Q: The target is an Spx/MgsR family RNA polymerase-binding regulatory protein from a Planctomycetota bacterium.

Target sequence: MEMFGYRQCGTCRKAQQWLREHGHEIAMKPIRDTPPTVSQLRSMLEYLGGNRKRLINTSSKDYRESGLKDRLSDLSDDALMRELRSNGNLIKRPFLLCDGGGTTGFKEDEWRELLGPLPS

Starting minibinder: GDREEILRLLKELEKKVKSGEDYTKVLKELLEKIGVLAYERFRKRENFTESIQRFHSLWQEYLRAVRHEKLSREGKFEALKDFVNKALEEVYKQ

Structure prediction before any mutation:
């Protein structure tokens, strides 16, 4: 299990605490310094059912300033992955990868489904 | 007790899978019970983190298995059954 995020992100801190409460103590990988690899981004896109927008931190200034929103439909998956890797702030966080799946953003129902049977 | 109830729910689920009935409620109840049981047992162990990691690993194995597009409804149930049996072994392990 690997989690990428940003320490100053409130949602990332909530997700890490939620994992801790459910028996999972993991370090958050700094998404700007050590972004997910191209392979990890491809796996995540597959887990997200091809929903490319869920890979992207669409609320960021970097997203608005890069013009990525306007170019997105014209980019190949590989070109998108390279752009995300060049600026980890463009990548949606928290970014959670497991052996059997993955998800982005903290949505408790999705995280429960990914982690397995958990006490309510 | 808890093991017998989980195995009863697994049999009930099997019947619904074979009959084509909606089994969503039974599946939800089964997963909730095994999750509660596992965490209650694991919290008492010195190796809690290791136990949680093994349980999570079994679940990931199940998720990988059911993601295969060619698995039949019965094949997905067999993957779930394999998870439940292995999870119970982990729960009742010394």
């Amino acid at each position: 299990m690997e989690m990428f995020g940003y320490r100053q992100c409130g949602t990332c801190r909530k997700a890490q605490q939620w994992l801790r409460e459910h028996g999972h103590e993991i370090a958050m990988k700094p998404i700007r310094d050590t972004p997910p690899t191209v392979s990890q981004l491809r796996s995540m896109l597959e887990y997200l059912g091809g929903n490319r927008k869920r890979l992207i931190n669409t609320s960021s200034k970097d997203y608005r300033e890069s013009g990525l929103k306007d170019r997105l439909s014209d980019l190949s998956d590989d070109a998108l992955m390279r752009e995300l890797r060049s600026n980890g702030n463009l990548i949606k966080r928290p970014f959670l990868l497991c052996d059997g799946g993955g998800t982005t953003g903290f949505k408790e129902d999705e995280w429960r489904e990914l982690l397995g049977p958990l006490p309510s | 007790g808890d093991r017998e109830e989980i195995l009863r729910l697994l049999k009930e689920l099997e019947k619904k899978v074979k009959s084509g009935e909606d089994y969503t409620k039974v599946l939800k109840e089964l997963l909730e019970k095994i999750g509660v049981l596992a965490y209650e047992r694991f919290r008492k162990r010195e190796n809690f983190t290791e136990s949680i990691q093994r349980f999570h690993s079994l679940w990931q194995e199940y998720l990988r298995a059911v993601r295969h597009e060619k698995l039949s409804r019965e094949g997905k149930f067999e993957a779930l059954k394999d998870f439940v049996n292995k999870a119970l072994e982990e729960v009742y392990k010394q």

A: The structures are models, so every effect on binding is a prediction, not a measurement.

Q: What does Tyr39Glu + His68Phe + Asn85Glu do to the starting binder?

A: It scores far below the start, with no reliable pose. Tyr39, on helix 2, hydrogen-bonds to the backbone of target His22 and rests against target Leu118 and Pro119. The other two positions have no steady contact, so replacing that ring with a charge is the likeliest cause. The start remains the template, which changes only when a variant outscores it.

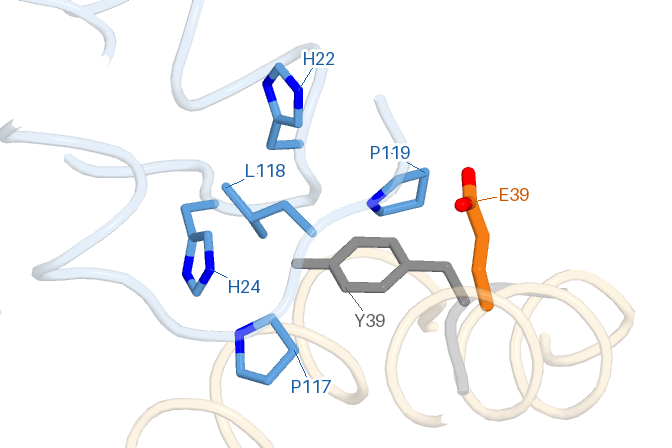
Tyr39Glu overlaid on the starting pose near target His22, Leu118 and Pro119, with the old side chain gray, the new one orange and target residues blue. Throughout, dashed lines are the polar contacts of just the one model drawn; some don't hold up in repeat predictions, and the text doesn't count them.

Q: And Leu31Phe + Ile52Glu + Arg64Tyr?

A: This is inferior by the score. Phe31 only grazes target Pro117, where leucine packed. On helix 3, position 52 leaves target Gly23 and His24 for Leu118, and Tyr64 makes only glancing contact. The binder shifts, gaining a salt bridge from Arg67 to target Glu113 but losing Tyr39's hydrogen bond and the packing of Ile34 and Val36, apparently a poor trade.

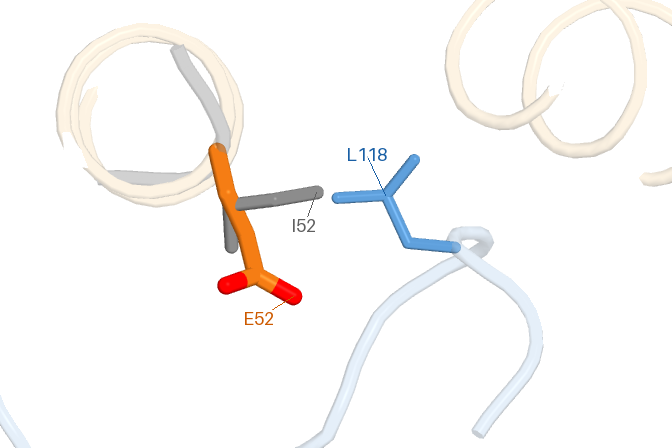
Ile52Glu beside target Leu118, with the old binder overlaid on the new pose.

Q: How does Glu32Gln + Gly35Asn + Phe83Met fare?

A: Predicted binding is greatly reduced, and the placement is uncertain. In the template, Glu32 hydrogen-bonds to target Ser120, Gly35 skims the target's Pro117 to Pro119 tail, and Phe83 reaches Pro117 from helix 4. Asparagine may crowd the tail, or methionine may support the proline less well than a flat ring.

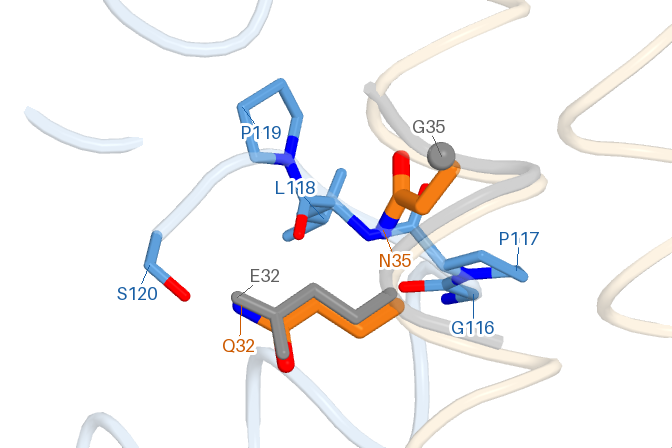
Gly35Asn and Glu32Gln overlaid on the template's pose beside target Gly116 to Ser120.

Q: What about Leu63Glu + Arg64Leu?

A: The pair is computed to be highly unfavorable and yields no dependable pose. Leu63, on helix 3, lies against target Gly100 and Leu114, while Arg64 only brushes the target. Putting a charge on that nonpolar contact is plausibly the larger cost.

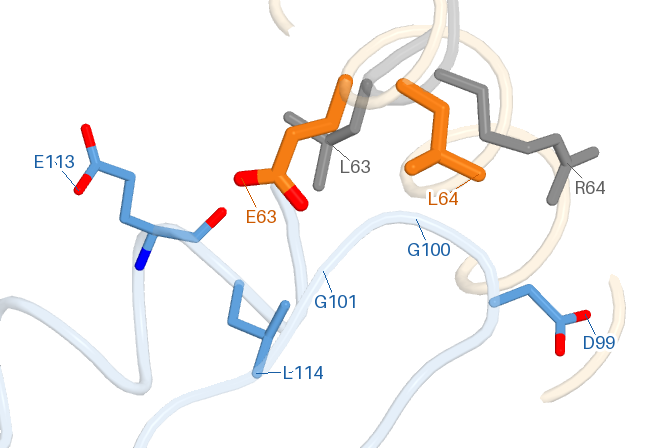
Leu63Glu and Arg64Leu overlaid on the template's pose near target Asp99, Gly100 and Leu114.

Q: Where does Glu32Met + His56Ser land?

A: Far below the template. Met32 loses the bond to target Ser120. Ser56, on helix 3, keeps histidine's hydrogen bond to the target Leu115 backbone and adds one to His24, but gives up the ring's packing against target Met1, His24, Cys98 and Leu115. Ile34, Val36 and Tyr39 also lose contacts, and new ones from Arg67 and His68 evidently don't compensate.

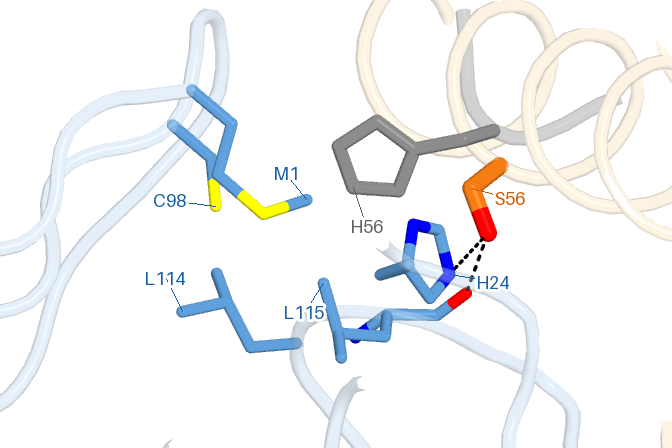
His56Ser among target Met1, His24, Cys98 and Leu115.

Q: What comes of Leu27Arg + His68Phe + Glu69Gly?

A: Predicted binding is improved, and this becomes the template. None of the old residues had a steady target contact. Now Arg27, on helix 2, forms a salt bridge with target Glu113, and Phe68 lightly touches target Glu46 and Tyr47. Gly69, in a loop, stays clear, and Ile34 slips off target Pro117. The new charge pair is an appealing explanation, though no change is isolated.

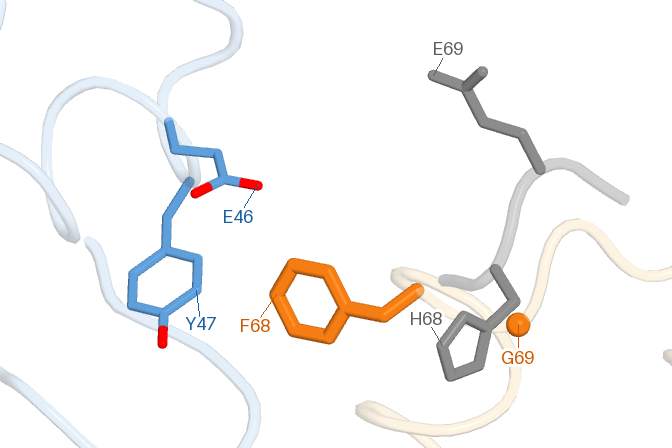
His68Phe and Glu69Gly near target Glu46 and Tyr47.

Q: On that template, how does Tyr39Gln + Phe68His do?

A: It scores below the template. Gln39 still reaches target Pro119 but loses His22 and Leu118, and His68 drifts out of contact. Binder residues Glu32, Val36 and Phe48 lose contacts too, suggesting that tyrosine's ring helps seat its surroundings.

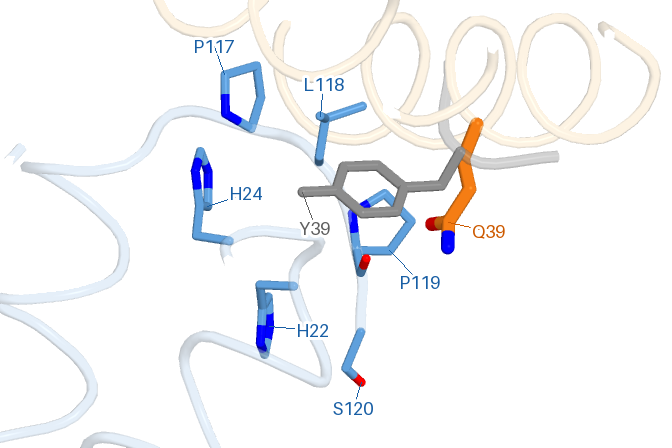
Tyr39Gln near target His22, Leu118 and Pro119.

Q: And Tyr39Asn + Arg67Ile?

A: The variant is far inferior by the score, without a trustworthy pose. Asparagine is probably too short to span target His22 and the tail as tyrosine does. Arg67 only skims target Tyr47, Gly100 and Gly101, but its loss may contribute.

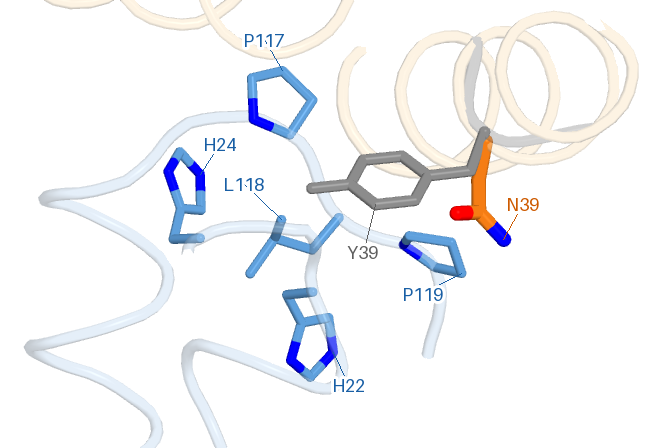
Tyr39Asn overlaid on the template's pose near target His22, Leu118 and Pro119.

Q: What happens with Trp59Val + Gln60Ser + Leu63Tyr?

A: Predicted binding is sharply reduced, and no clear pose emerges. On helix 3, Trp59 covers target Leu115 to Pro117 and hydrogen-bonds to the Glu113 backbone, while Gln60 bonds to the backbones of target Gly100 and Leu114. Valine offers neither the surface nor the donor, serine has less reach, and tyrosine may overfill Leu63's place. Any of these could matter.

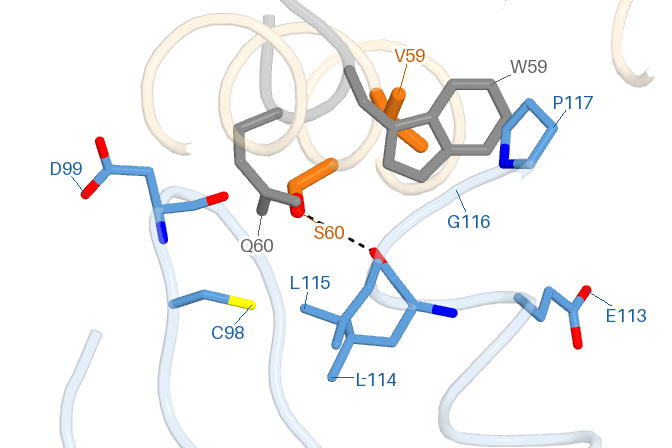
Trp59Val and Gln60Ser beside target Asp99 and Glu113 to Pro117.

Q: How about Arg27Lys + Gln60Asn?

A: They are computed to be strongly unfavorable. Lys27 keeps the charge but not the salt bridge to target Glu113. Asn60, one carbon shorter than glutamine, still touches target Asp99 but loses both backbone hydrogen bonds. The binder's Glu32 and Leu63 also lose contacts. Similar chemistry seems insufficient without the same reach.

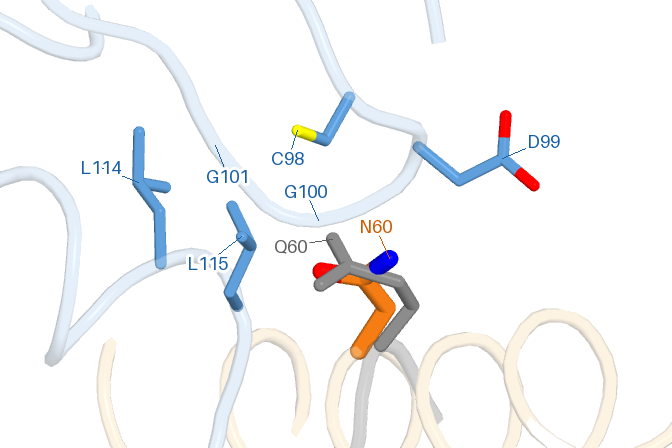
Gln60Asn near target Asp99, Gly100 and Leu114.

Q: What is the result of Arg27Tyr + Gly35Trp?

A: It scores far below the template. Trp35 packs along target Leu115 to Leu118, and Trp59 and Phe68 gain contacts. However, Tyr27 has no salt bridge, and binder Glu32, Phe55 and His56 lose target Ser120, Pro117 and Cys98, respectively. The added bulk may displace more useful contacts than it creates.

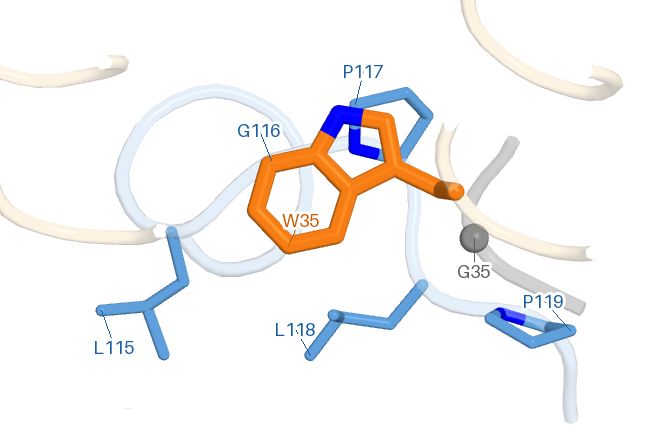
Gly35Trp beside target Leu115 to Pro119.

Q: And Gly35Ala + Leu63Ser + Arg64Asp?

A: Predicted binding is much reduced, with no settled pose. Serine has little surface to replace Leu63's packing. In this template Arg64 hydrogen-bonds to the backbone of target Asp99, whose charge could repel an aspartate. Whether alanine alone would crowd the tail remains open.

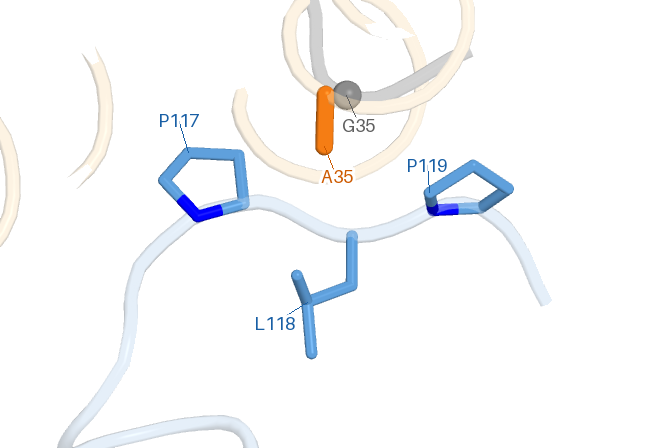
Gly35Ala overlaid on the template's pose beside target Pro117, Leu118 and Pro119.

Q: How does Gly35Leu + Phe55His + Phe68Ala compare?

A: It is far inferior by the score, and the model can't place it with confidence. Leucine adds bulk beside the target's tail, histidine makes helix 3's contact with target Pro117 more polar, and alanine removes a ring near target Tyr47. Their separate costs are unknown.

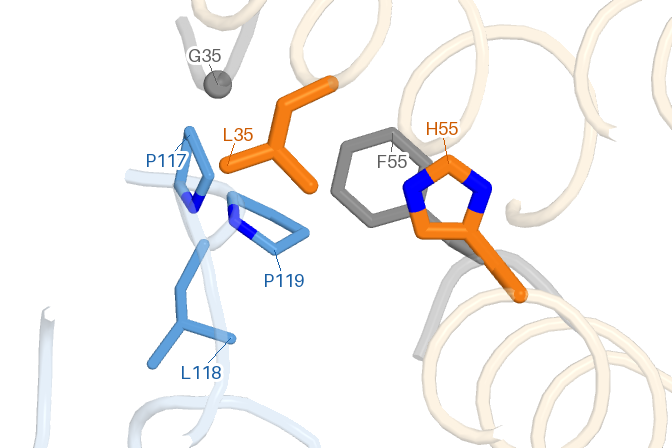
Gly35Leu and Phe55His beside target Pro117, Leu118 and Pro119.

Q: What does Phe48Tyr + Gln60Arg give?

A: A result computed to be very unfavorable, with the pose unresolved. Phe48, on helix 3, lies against target Gly23, where an added hydroxyl may not fit. Arginine is longer than Gln60 and charged, so it may be unable to reproduce that amide's backbone bonds.

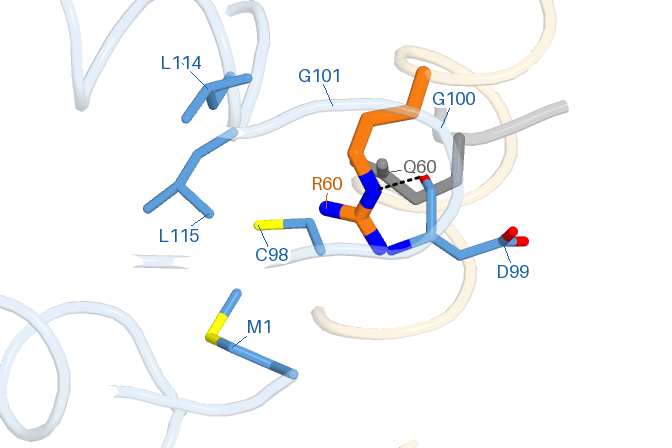
Gln60Arg near target Asp99, Gly100 and Leu114.

Q: And His56Ser + Arg64Ile + Phe68Arg?

A: The variant scores below the template. Ser56 only grazes target His24 and Leu115. Ile64 keeps the packing on target Asp99 and Gly100 but cannot supply arginine's hydrogen bond, and Arg68 finds no steady partner. Ile34 regains target Pro117, while Arg27 loses its salt bridge. Serine again seems too small for histidine's place.

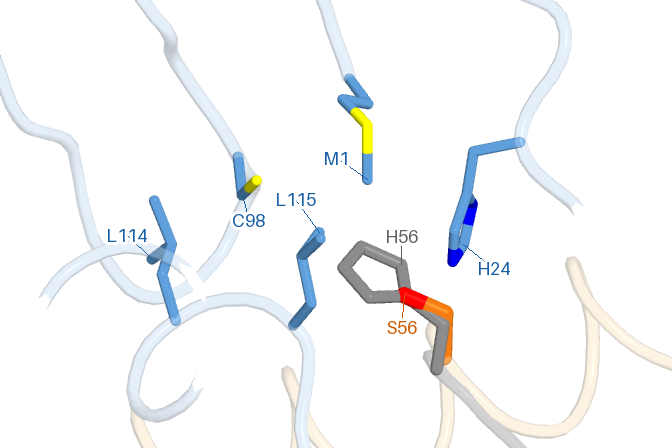
His56Ser near target Met1, His24, Cys98 and Leu115.

Q: What about His56Leu + Arg64Leu + Phe83Met?

A: Predicted binding is heavily reduced, and no reliable pose forms. The leucines cannot make the side-chain hydrogen bonds that His56 and Arg64 offer the target backbone, and methionine removes a ring from target Pro117. Nonpolar bulk alone seems a poor substitute.

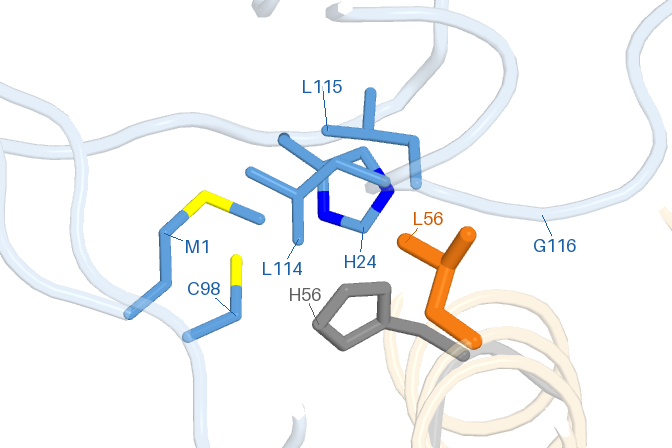
His56Leu overlaid on the template's pose among target Met1, His24, Cys98 and Leu115.

Q: How does Tyr39Ser + Phe55Lys + Phe68Lys turn out?

A: It scores far below the template, with no convincing placement. Each change removes an aromatic ring. Serine probably cannot bridge target His22 and Pro119, and Lys55 would bring a charge to the nonpolar Pro117 contact.

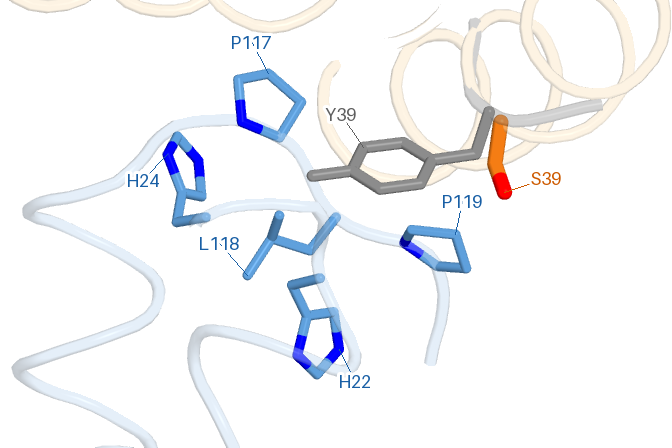
Tyr39Ser overlaid on the template's pose near target His22, Leu118 and Pro119.

Q: What does Glu32Asn + Lys81Arg do?

A: It is superior by the score and becomes the template. Asn32 keeps the hydrogen bond to target Ser120 and adds one to its backbone, plausibly because an amide can donate as well as accept. Position 81, on helix 4, has no steady target contact before or after, so asparagine is the likelier contributor, though it isn't tested alone.

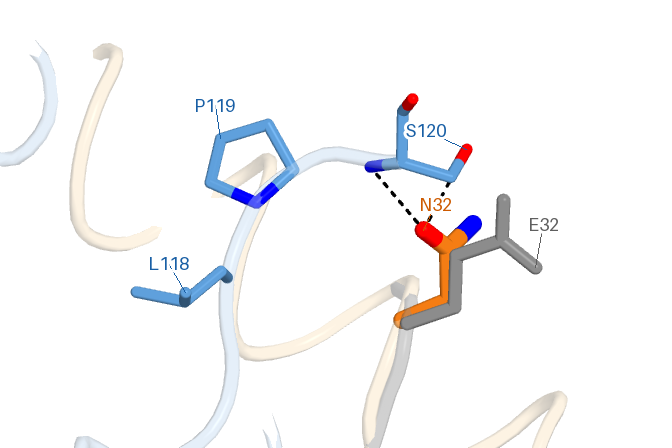
Glu32Asn beside target Leu118, Pro119 and Ser120.

Q: Which design is best overall?

A: That one, carrying Leu27Arg + Glu32Asn + His68Phe + Glu69Gly + Lys81Arg. It scores far above the start, with a confidently predicted interface.

Final sequence: GDREEILRLLKELEKKVKSGEDYTKVRKELLNKIGVLAYERFRKRENFTESIQRFHSLWQEYLRAVRFGKLSREGKFEALRDFVNKALEEVYKQ

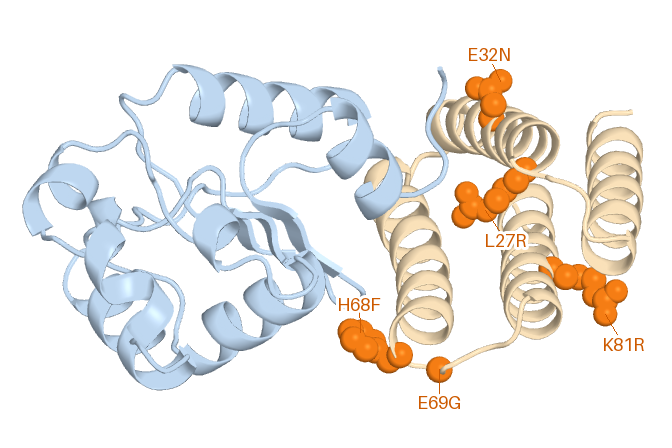
The final complex, with the target pale blue, the binder pale orange and side chains that differ from the start as orange spheres.

Q: What does this target want from a binder?

A: The predictions favor nonpolar cover for the target's tail: binder Leu31, Phe55, Trp59 and Phe83 around Pro117, and Val36 and Tyr39 at Pro119, with glycine at 35 apparently leaving room. Binder Phe48 and Ile52 cover target Gly23, and Leu63 meets target Gly100 and Leu114.

They also favor side chains that both pack and reach the target's backbone: binder Tyr39 to His22, His56 to Leu115, Trp59 to Glu113, Gln60 to Gly100 and Leu114, and Arg64 to Asp99. At the edges, the preferred design pairs its Arg27 with target Glu113, its Asn32 with Ser120, and its Arg67 and Phe68 with Tyr47.

They disfavor smaller residues at binder positions 39, 56, 59 and 60, added bulk at 35, and charges at 52, 55 and 63. Since the changes always come in groups, these preferences for single positions remain inferences.